# Substitutions in a minibinder against a Bacteroidota deaminase-reductase domain

The binder covers a mixed surface on its target, a bacterial bifunctional deaminase-reductase C-terminal domain-containing protein from Bacteroidota. The site comprises a short helix bearing nonpolar side chains, a loop rich in charged residues, parts of several strands, and a second helix that presents a phenylalanine. All structures and outcomes described here are computed rather than measured.

Target sequence: MSRTVTLYIAMSLDGYIATEDDNLDFLSQVERPGEDYGHSDFLKNIDTVIWGRRTFDIVLGFGKGVPYADKAVYVISKSRTGTEAHARYHADVVALIRQLKQQPGKGIYCDGGGQIVLELLRHRLIDRIIVSVIPQLLGSGIRLFREGAPEQEIAFKQSITYPTGLVQLWYDVKHA

Starting binder, 67 residues: MSKEVIAEAFDKLMEIFPSGFFLPAMYPKVEALAEMSPEERAEFLRLAREDPEEYFRLIRERIRRRR

Here is the predicted structure of the unmutated complex.
């Protein structure tokens, strides 16, 4: 089996990953001491992380470099090149994923944003979706799932409910 | 505000909320903590462990006032 590409991300009940001005405050309502919603266990079978440029810039702002020292980190950017803080810039997420799937390795973790998700869905390059639904209606903002991808069937794998009201849903994407 | 204080605040907050899943959402909280006196920061971090609902109410108010 080729390397699994997993979208692992949170969204509001009505399908947004952020407000229009990139505010993520709605996630605070489900933050609890010691609770990671299974993220550490998920990461055990991941050797490659794909970030958008905004996420990377936020992470660098902490002054600790990139937290995934044991993993390959790629940052999708059409304007930046080379390597920064162990992360490698790459302009074309579709080409990158196809290249990585031709090599042996562990899972590939993608955390969005919406344009990257759309591009990967258009090319049928997402194998698993792990979405954490936050108990809030944002009403507007940046959508996780934008128009423009073909219809794709998914298979239910599991759901996990948490006392915070977060519901985590696991689906495998069916490829014909 | 020094990068060392930012990094220390980040480390302490990650000890309490250890999920990389929330990294993009952490930055405003880390900034707010880094601007506090060491005594006030310690009190906020204690609250984050012991009464997280009150911590989130107070830290969000602090972030709002920074703007």
């Amino acid at each position: 089996m080729s390397r699994t590409v997993t979208l692992y991300i949170a969204m509001s009940l009505d399908g947004y990953i952020a407000t229009e001005d990139d505010n993520l405050d709605f996630l605070s309502q489900v933050e609890r001491p010691g609770e990671d919603y299974g993220h550490s266990d998920f990461l055990k079978n991941i050797d490659t992380v794909i970030w958008g440029r905004r996420t990377f810039d936020i992470v660098l702002g902490f002054g600790k470099g990139v937290p995934y020292a044991d993993k390959a980190v790629y940052v999708i950017s059409k304007s930046r090149t080379g390597t920064e803080a162990h992360a490698r810039y790459h302009a074309d997420v579709v080409a990158l994923i196809r290249q990585l799937k031709q090599q042996p390795g562990k899972g590939i973790y993608c955390d969005g944003g919406g344009q990257i998700v759309l591009e990967l869905l258009r090319h049928r390059l997402i194998d698993r979706i792990i979405v954490s639904v936050i108990p809030q209606l944002l009403g507007s903002g940046i959508r996780l799932f934008r128009e423009g991808a073909p219809e794709q069937e998914i298979a239910f794998k599991q759901s996990i409910t948490y006392p915070t009201g977060l519901v985590q849903l696991w689906y495998d994407v069916k490829h014909a | 505000m020094s990068k060392e204080v930012i990094a220390e605040a980040f480390d302490k907050l990650m000890e309490i909320f250890p999920s990389g899943f929330f990294l993009p959402a952490m930055y405003p909280k880390v900034e707010a903590l880094a601007e506090m006196s060491p005594e006030e920061r310690a009190e906020f971090l204690r609250l984050a462990r012991e009464d997280p609902e009150e911590y989130f109410r107070l830290i969000r108010e602090r972030i709002r006032r920074r703007r």

Each trial is compared with the reference, the best design so far, which is initially the starting binder.

## 1. K29T

Binding under K29T is predicted to be preserved. In binder helix 2, Lys29 hydrogen-bonds to target Ser28 and forms a salt bridge with Glu31. Threonine keeps neither contact, but binder Arg60 gains a hydrogen bond to target Ser28, which may compensate. Lys29 stays.

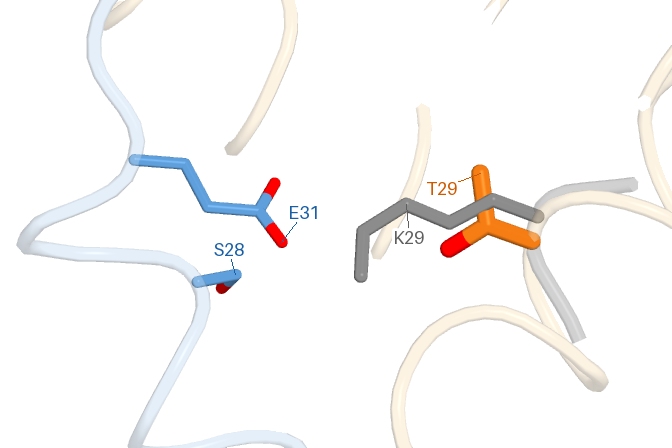
K29T beside target Ser28 and Glu31, with the old side chain gray, the new one orange and target residues blue. In every panel, a dashed line is a polar contact in that particular model; the text follows the consensus of the predictions, so the two can differ.

## 2. P18V

With P18V, the complex is expected to be about as stable as before. Proline and valine both rest against target Gly34, suggesting that this binder loop does not depend on the rigid proline ring. The reference is unchanged.

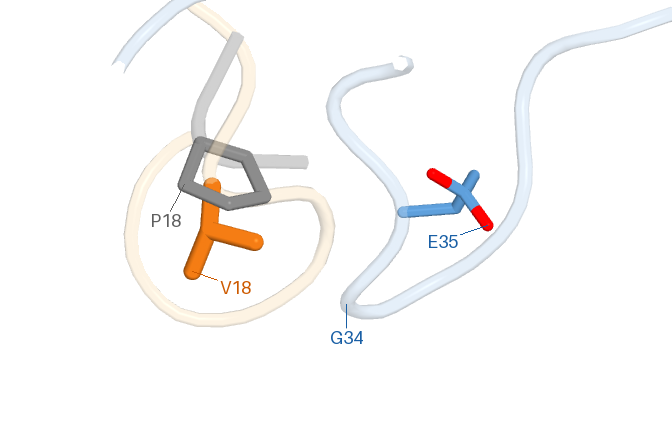
P18V with target Gly34 and Glu35.

## 3. S19R

S19R leaves predicted affinity essentially unchanged. Binder Ser19 touches target Asp36 and hydrogen-bonds to its backbone, whereas the longer arginine forms a salt bridge with target Glu31. One polar interaction appears to replace another, and serine is retained.

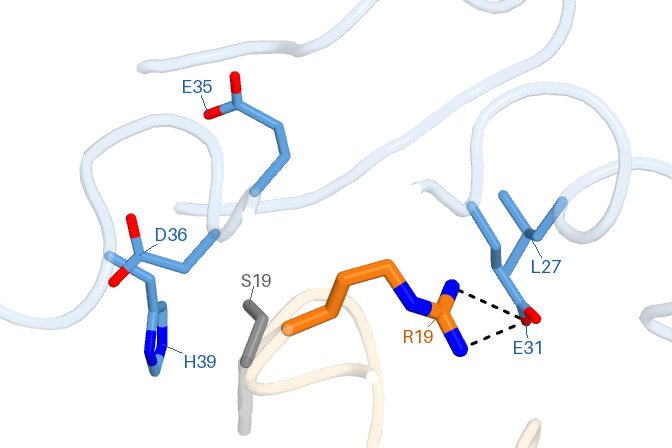
S19R with target Glu31, Asp36 and nearby residues.

## 4. F17L

Relative to the reference, F17L is predicted to preserve affinity. Like phenylalanine, leucine in this binder loop lies along target Glu31, Arg32 and Pro33, although neighboring contacts shift. An aromatic ring seems unnecessary here, but the substitution is not adopted.

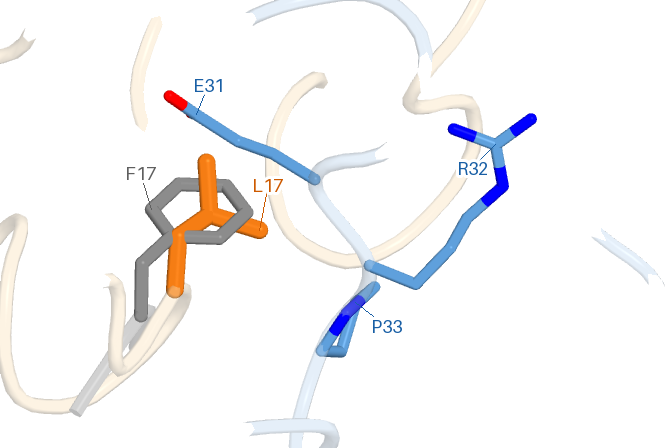
F17L with target Glu31, Arg32 and Pro33.

## 5. K29Q

Modelled binding is maintained under K29Q. Glutamine replaces the lysine's contacts to target Ser28 and Glu31 with a hydrogen bond to Glu31. Together with K29T, this suggests that the positive charge is dispensable. The reference keeps lysine.

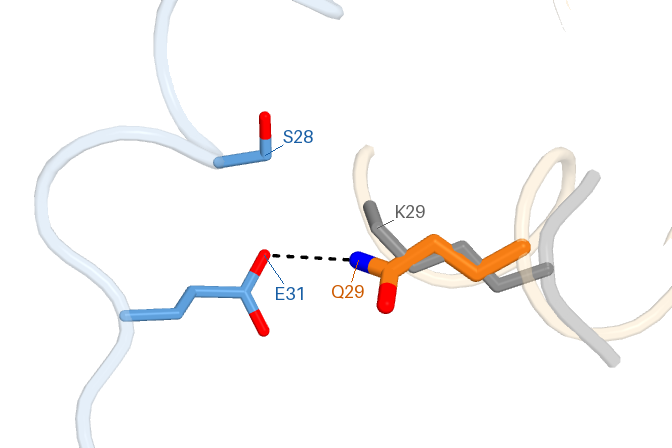
K29Q with target Ser28 and Glu31.

## 6. R49K

If the binder acquires R49K, the computed stability of the complex stays about the same. Both side chains only graze target Pro33 from binder helix 3, so the exchange probably lies too far out to matter. Arg49 remains.

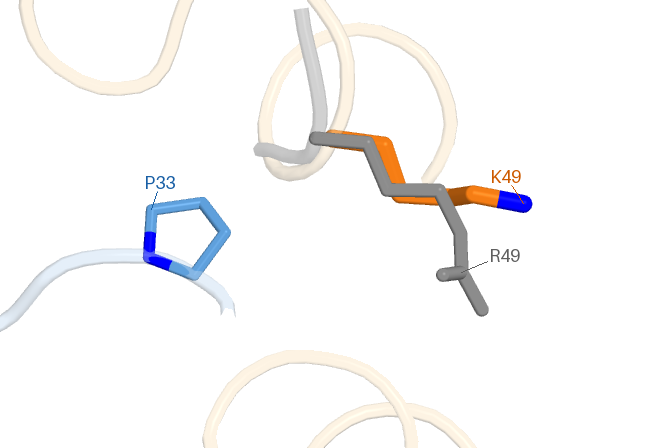
R49K with target Pro33.

## 7. F21Q

F21Q raises predicted affinity. From the binder loop, Phe21 reaches target Tyr8, Ile9, Ala10 and Ser132 on the strands, as well as His39. Glutamine gives up much of this packing but stays against Tyr8 and hydrogen-bonds to Ser132. An amide that pairs with the serine hydroxyl may suit this partly polar site better than a phenyl ring does. This variant becomes the reference.

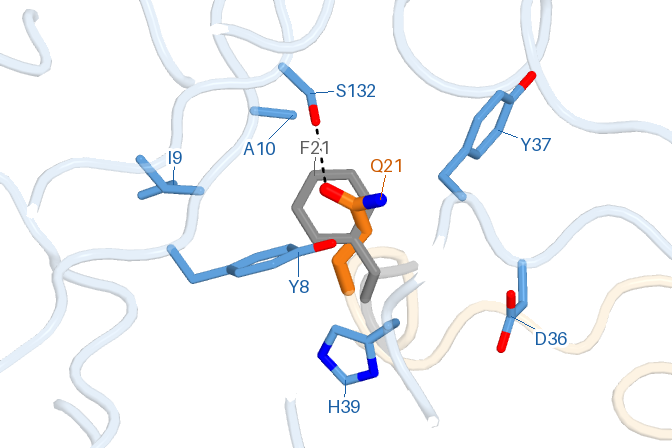
F21Q with target residues including Tyr8, His39 and Ser132.

## 8. A25T

Compared with the new reference, A25T is predicted to reduce affinity. Ala25 in binder helix 2 sits against target Leu24 and Leu27. Threonine keeps these contacts and adds a hydrogen bond to target Glu31, but binder Pro24 and Tyr27 lose contact with target Ile58. The branched side chain may displace the helix at a cost that the new bond cannot repay. Alanine is kept.

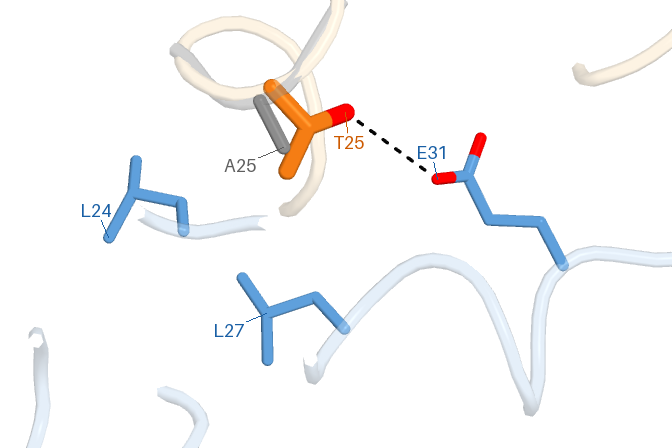
A25T with target Leu24, Leu27 and Glu31.

## 9. F10L/D11A

Binding under F10L/D11A is expected to be preserved. In binder helix 1, Leu10 still meets target Phe62 but no longer reaches Lys64, and Ala11 loses the aspartate's salt bridge to that lysine. New contacts, including those of binder Leu23 with target Phe62 and Pro67, may offset the losses. Neither substitution is carried forward.

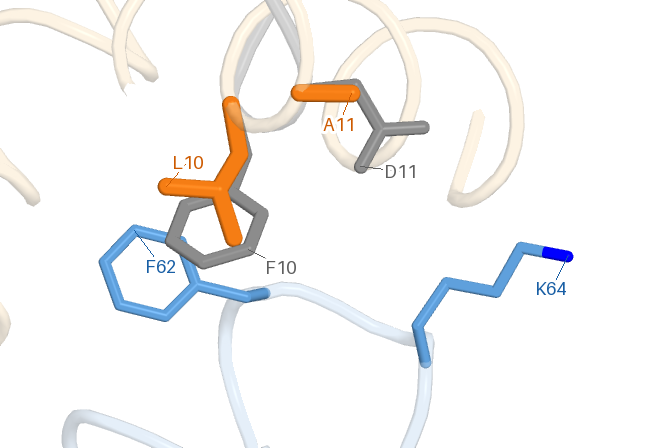
F10L/D11A with target Phe62 and Lys64.

## 10. L23M/Y27E

With L23M/Y27E, the modelled complex is more stable. In binder helix 2, Leu23 only brushes target Phe62 and Pro67, whereas the longer, flexible methionine settles against Pro67. Glu27 retains the tyrosine's contacts with target Ile58 and Phe62 but not Gly61. Better packing at position 23 is plausible, although the two effects cannot be separated. Both substitutions enter the reference.

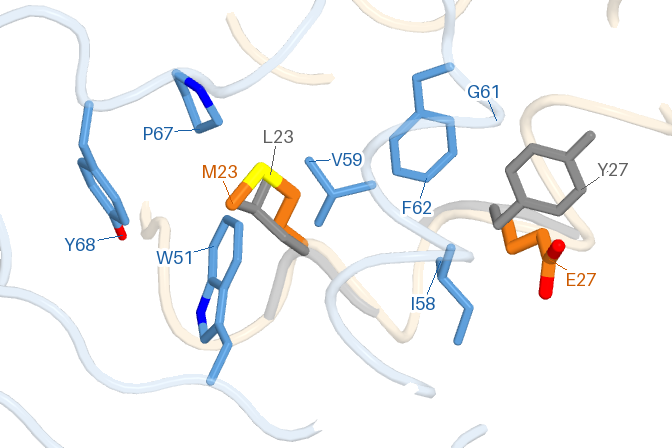
L23M/Y27E with target residues including Ile58, Gly61, Phe62 and Pro67.

## 11. A7G

A7G has little effect on computed affinity. Ala7 in binder helix 1 touches target Lys64, while glycine only skims Phe62 and Lys64. The methyl group apparently contributes little, and the reference stands.

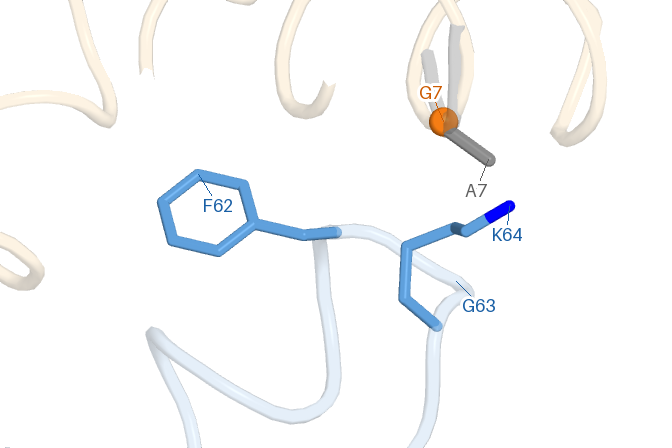
A7G with target Phe62, Gly63 and Lys64.

## 12. A25S

A25S is predicted to match the reference in affinity. Serine keeps the alanine's contact with target Leu24 but loses Leu27, and the backbone of binder Gly20 gains a hydrogen bond to target His39. The contrast with A25T suggests that bulk or branching matters more here than a hydroxyl does. Ala25 stays.

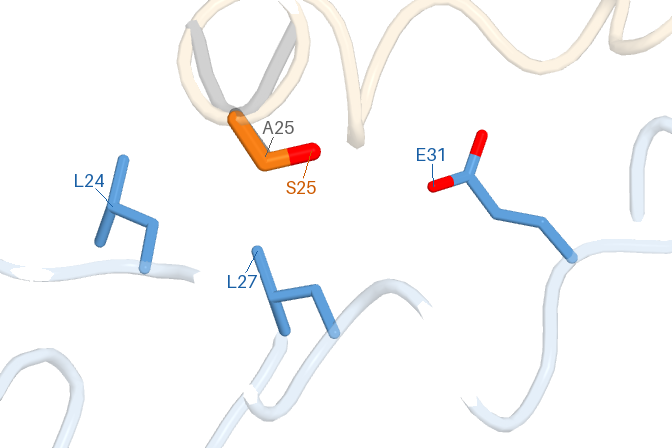
A25S with target Leu24, Leu27 and Glu31.

## 13. I6F

Predicted binding is impaired by I6F. Both residues contact target Phe62 from binder helix 1, while elsewhere binder Arg60 loses its salt bridge to target Asp25. The larger ring may alter how the binder sits, but the local contacts do not explain the result. Isoleucine is retained.

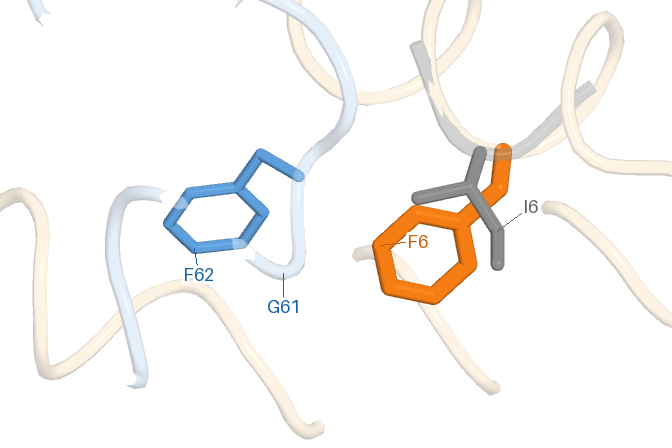
I6F with target Gly61 and Phe62.

## 14. F10W/M23Y

A binder carrying F10W/M23Y is expected to form a less stable complex. Trp10 keeps the phenylalanine's contacts with target Phe62 and Lys64, and Tyr23 reaches target Val59 in addition to Pro67. Binder Pro24, however, loses target Ile58. The larger aromatics may crowd this patch, though neither can be blamed individually. The pair is not adopted.

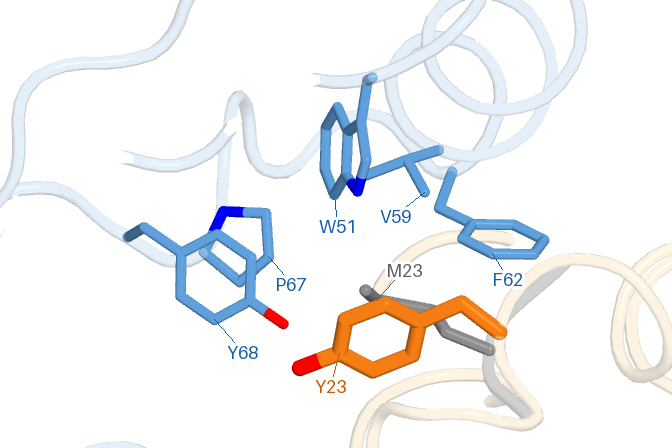
M23Y with target residues including Val59, Phe62 and Pro67.

## 15. R60L

R60L increases modelled affinity. Arg60 in binder helix 4 forms a salt bridge with target Asp25, which leucine only rests against. Binder Arg67 takes over that salt bridge, while target Arg32 gains a contact with binder Pro52 and a salt bridge with binder Glu53. The benefit may come from this rearranged charge pairing more than from the leucine contact itself. R60L joins the reference.

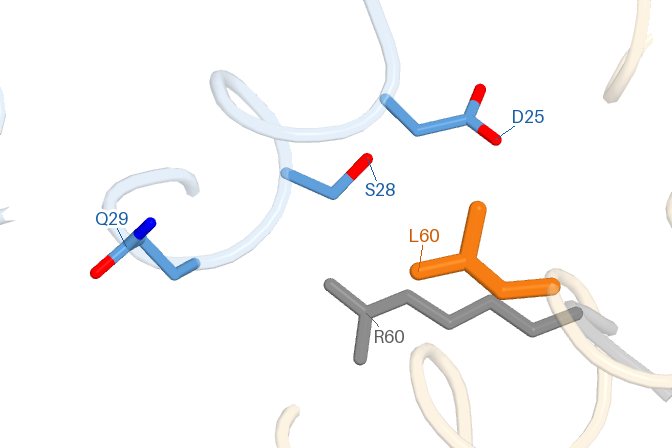
R60L with target Asp25, Ser28 and Gln29.

## 16. A7L/S19L

Against the reference, A7L/S19L is predicted to reduce affinity sharply. Binder Leu7 contacts target Lys64, as alanine does. Binder Leu19 lies against target Glu31 and Asp36 but lacks the serine's hydrogen bond to the Asp36 backbone. Unlike the tolerated arginine, it offers this acidic patch no polar interaction in return. That may explain the loss, although added bulk at position 7 could also contribute. Both are discarded.

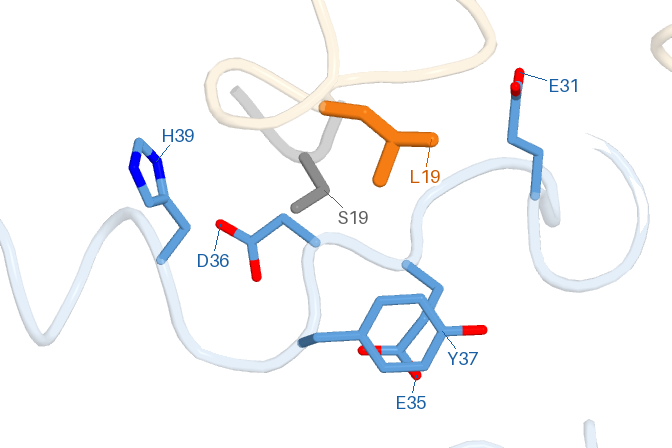
S19L with target Glu31, Asp36 and nearby residues.

## Final design and interface preferences

The best design carries F21Q/L23M/Y27E/R60L. Its predicted binding is far better than that of the starting binder, and its interface is modelled with confidence.

Final sequence: MSKEVIAEAFDKLMEIFPSGQFMPAMEPKVEALAEMSPEERAEFLRLAREDPEEYFRLILERIRRRR

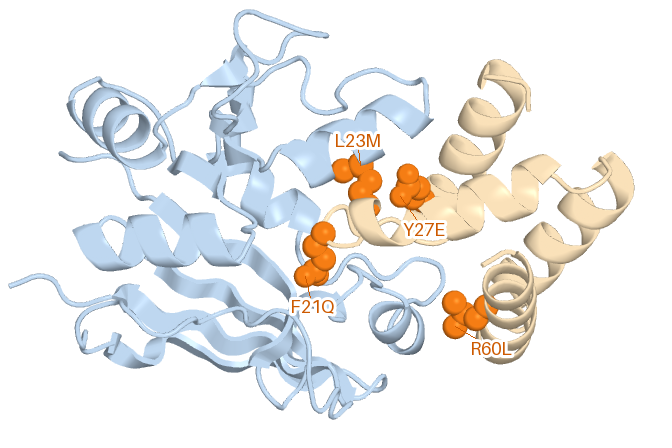
The final complex, with the target pale blue, the binder pale orange and side chains that differ from the start as orange spheres.

The predictions favor a binder loop that combines packing with specific polar contacts. Gln21 pairs with target Ser132, and position 19 appears to suit a polar residue facing target Asp36 or Glu31. Phenylalanine or leucine at position 17 covers target Glu31 to Pro33. Binder Phe22 lies against target Leu27, Val30, Glu31 and Tyr37, although no trial tests its importance.

On the binder helices, the favored arrangement places Ile6 and Phe10 against target Phe62, the Met23 and Glu27 pair across target Pro67, Ile58 and Phe62, and a small residue at position 25 beside target Leu24. Leucine is preferred to arginine at position 60, with binder Arg67 and Glu53 supplying salt bridges to target Asp25 and Arg32. Binder positions 18, 29 and 49 tolerate the alternatives tried.

The predictions disfavor threonine at binder position 25, phenylalanine at 6, larger aromatics at 10 and 23 together, and especially leucines at both 7 and 19.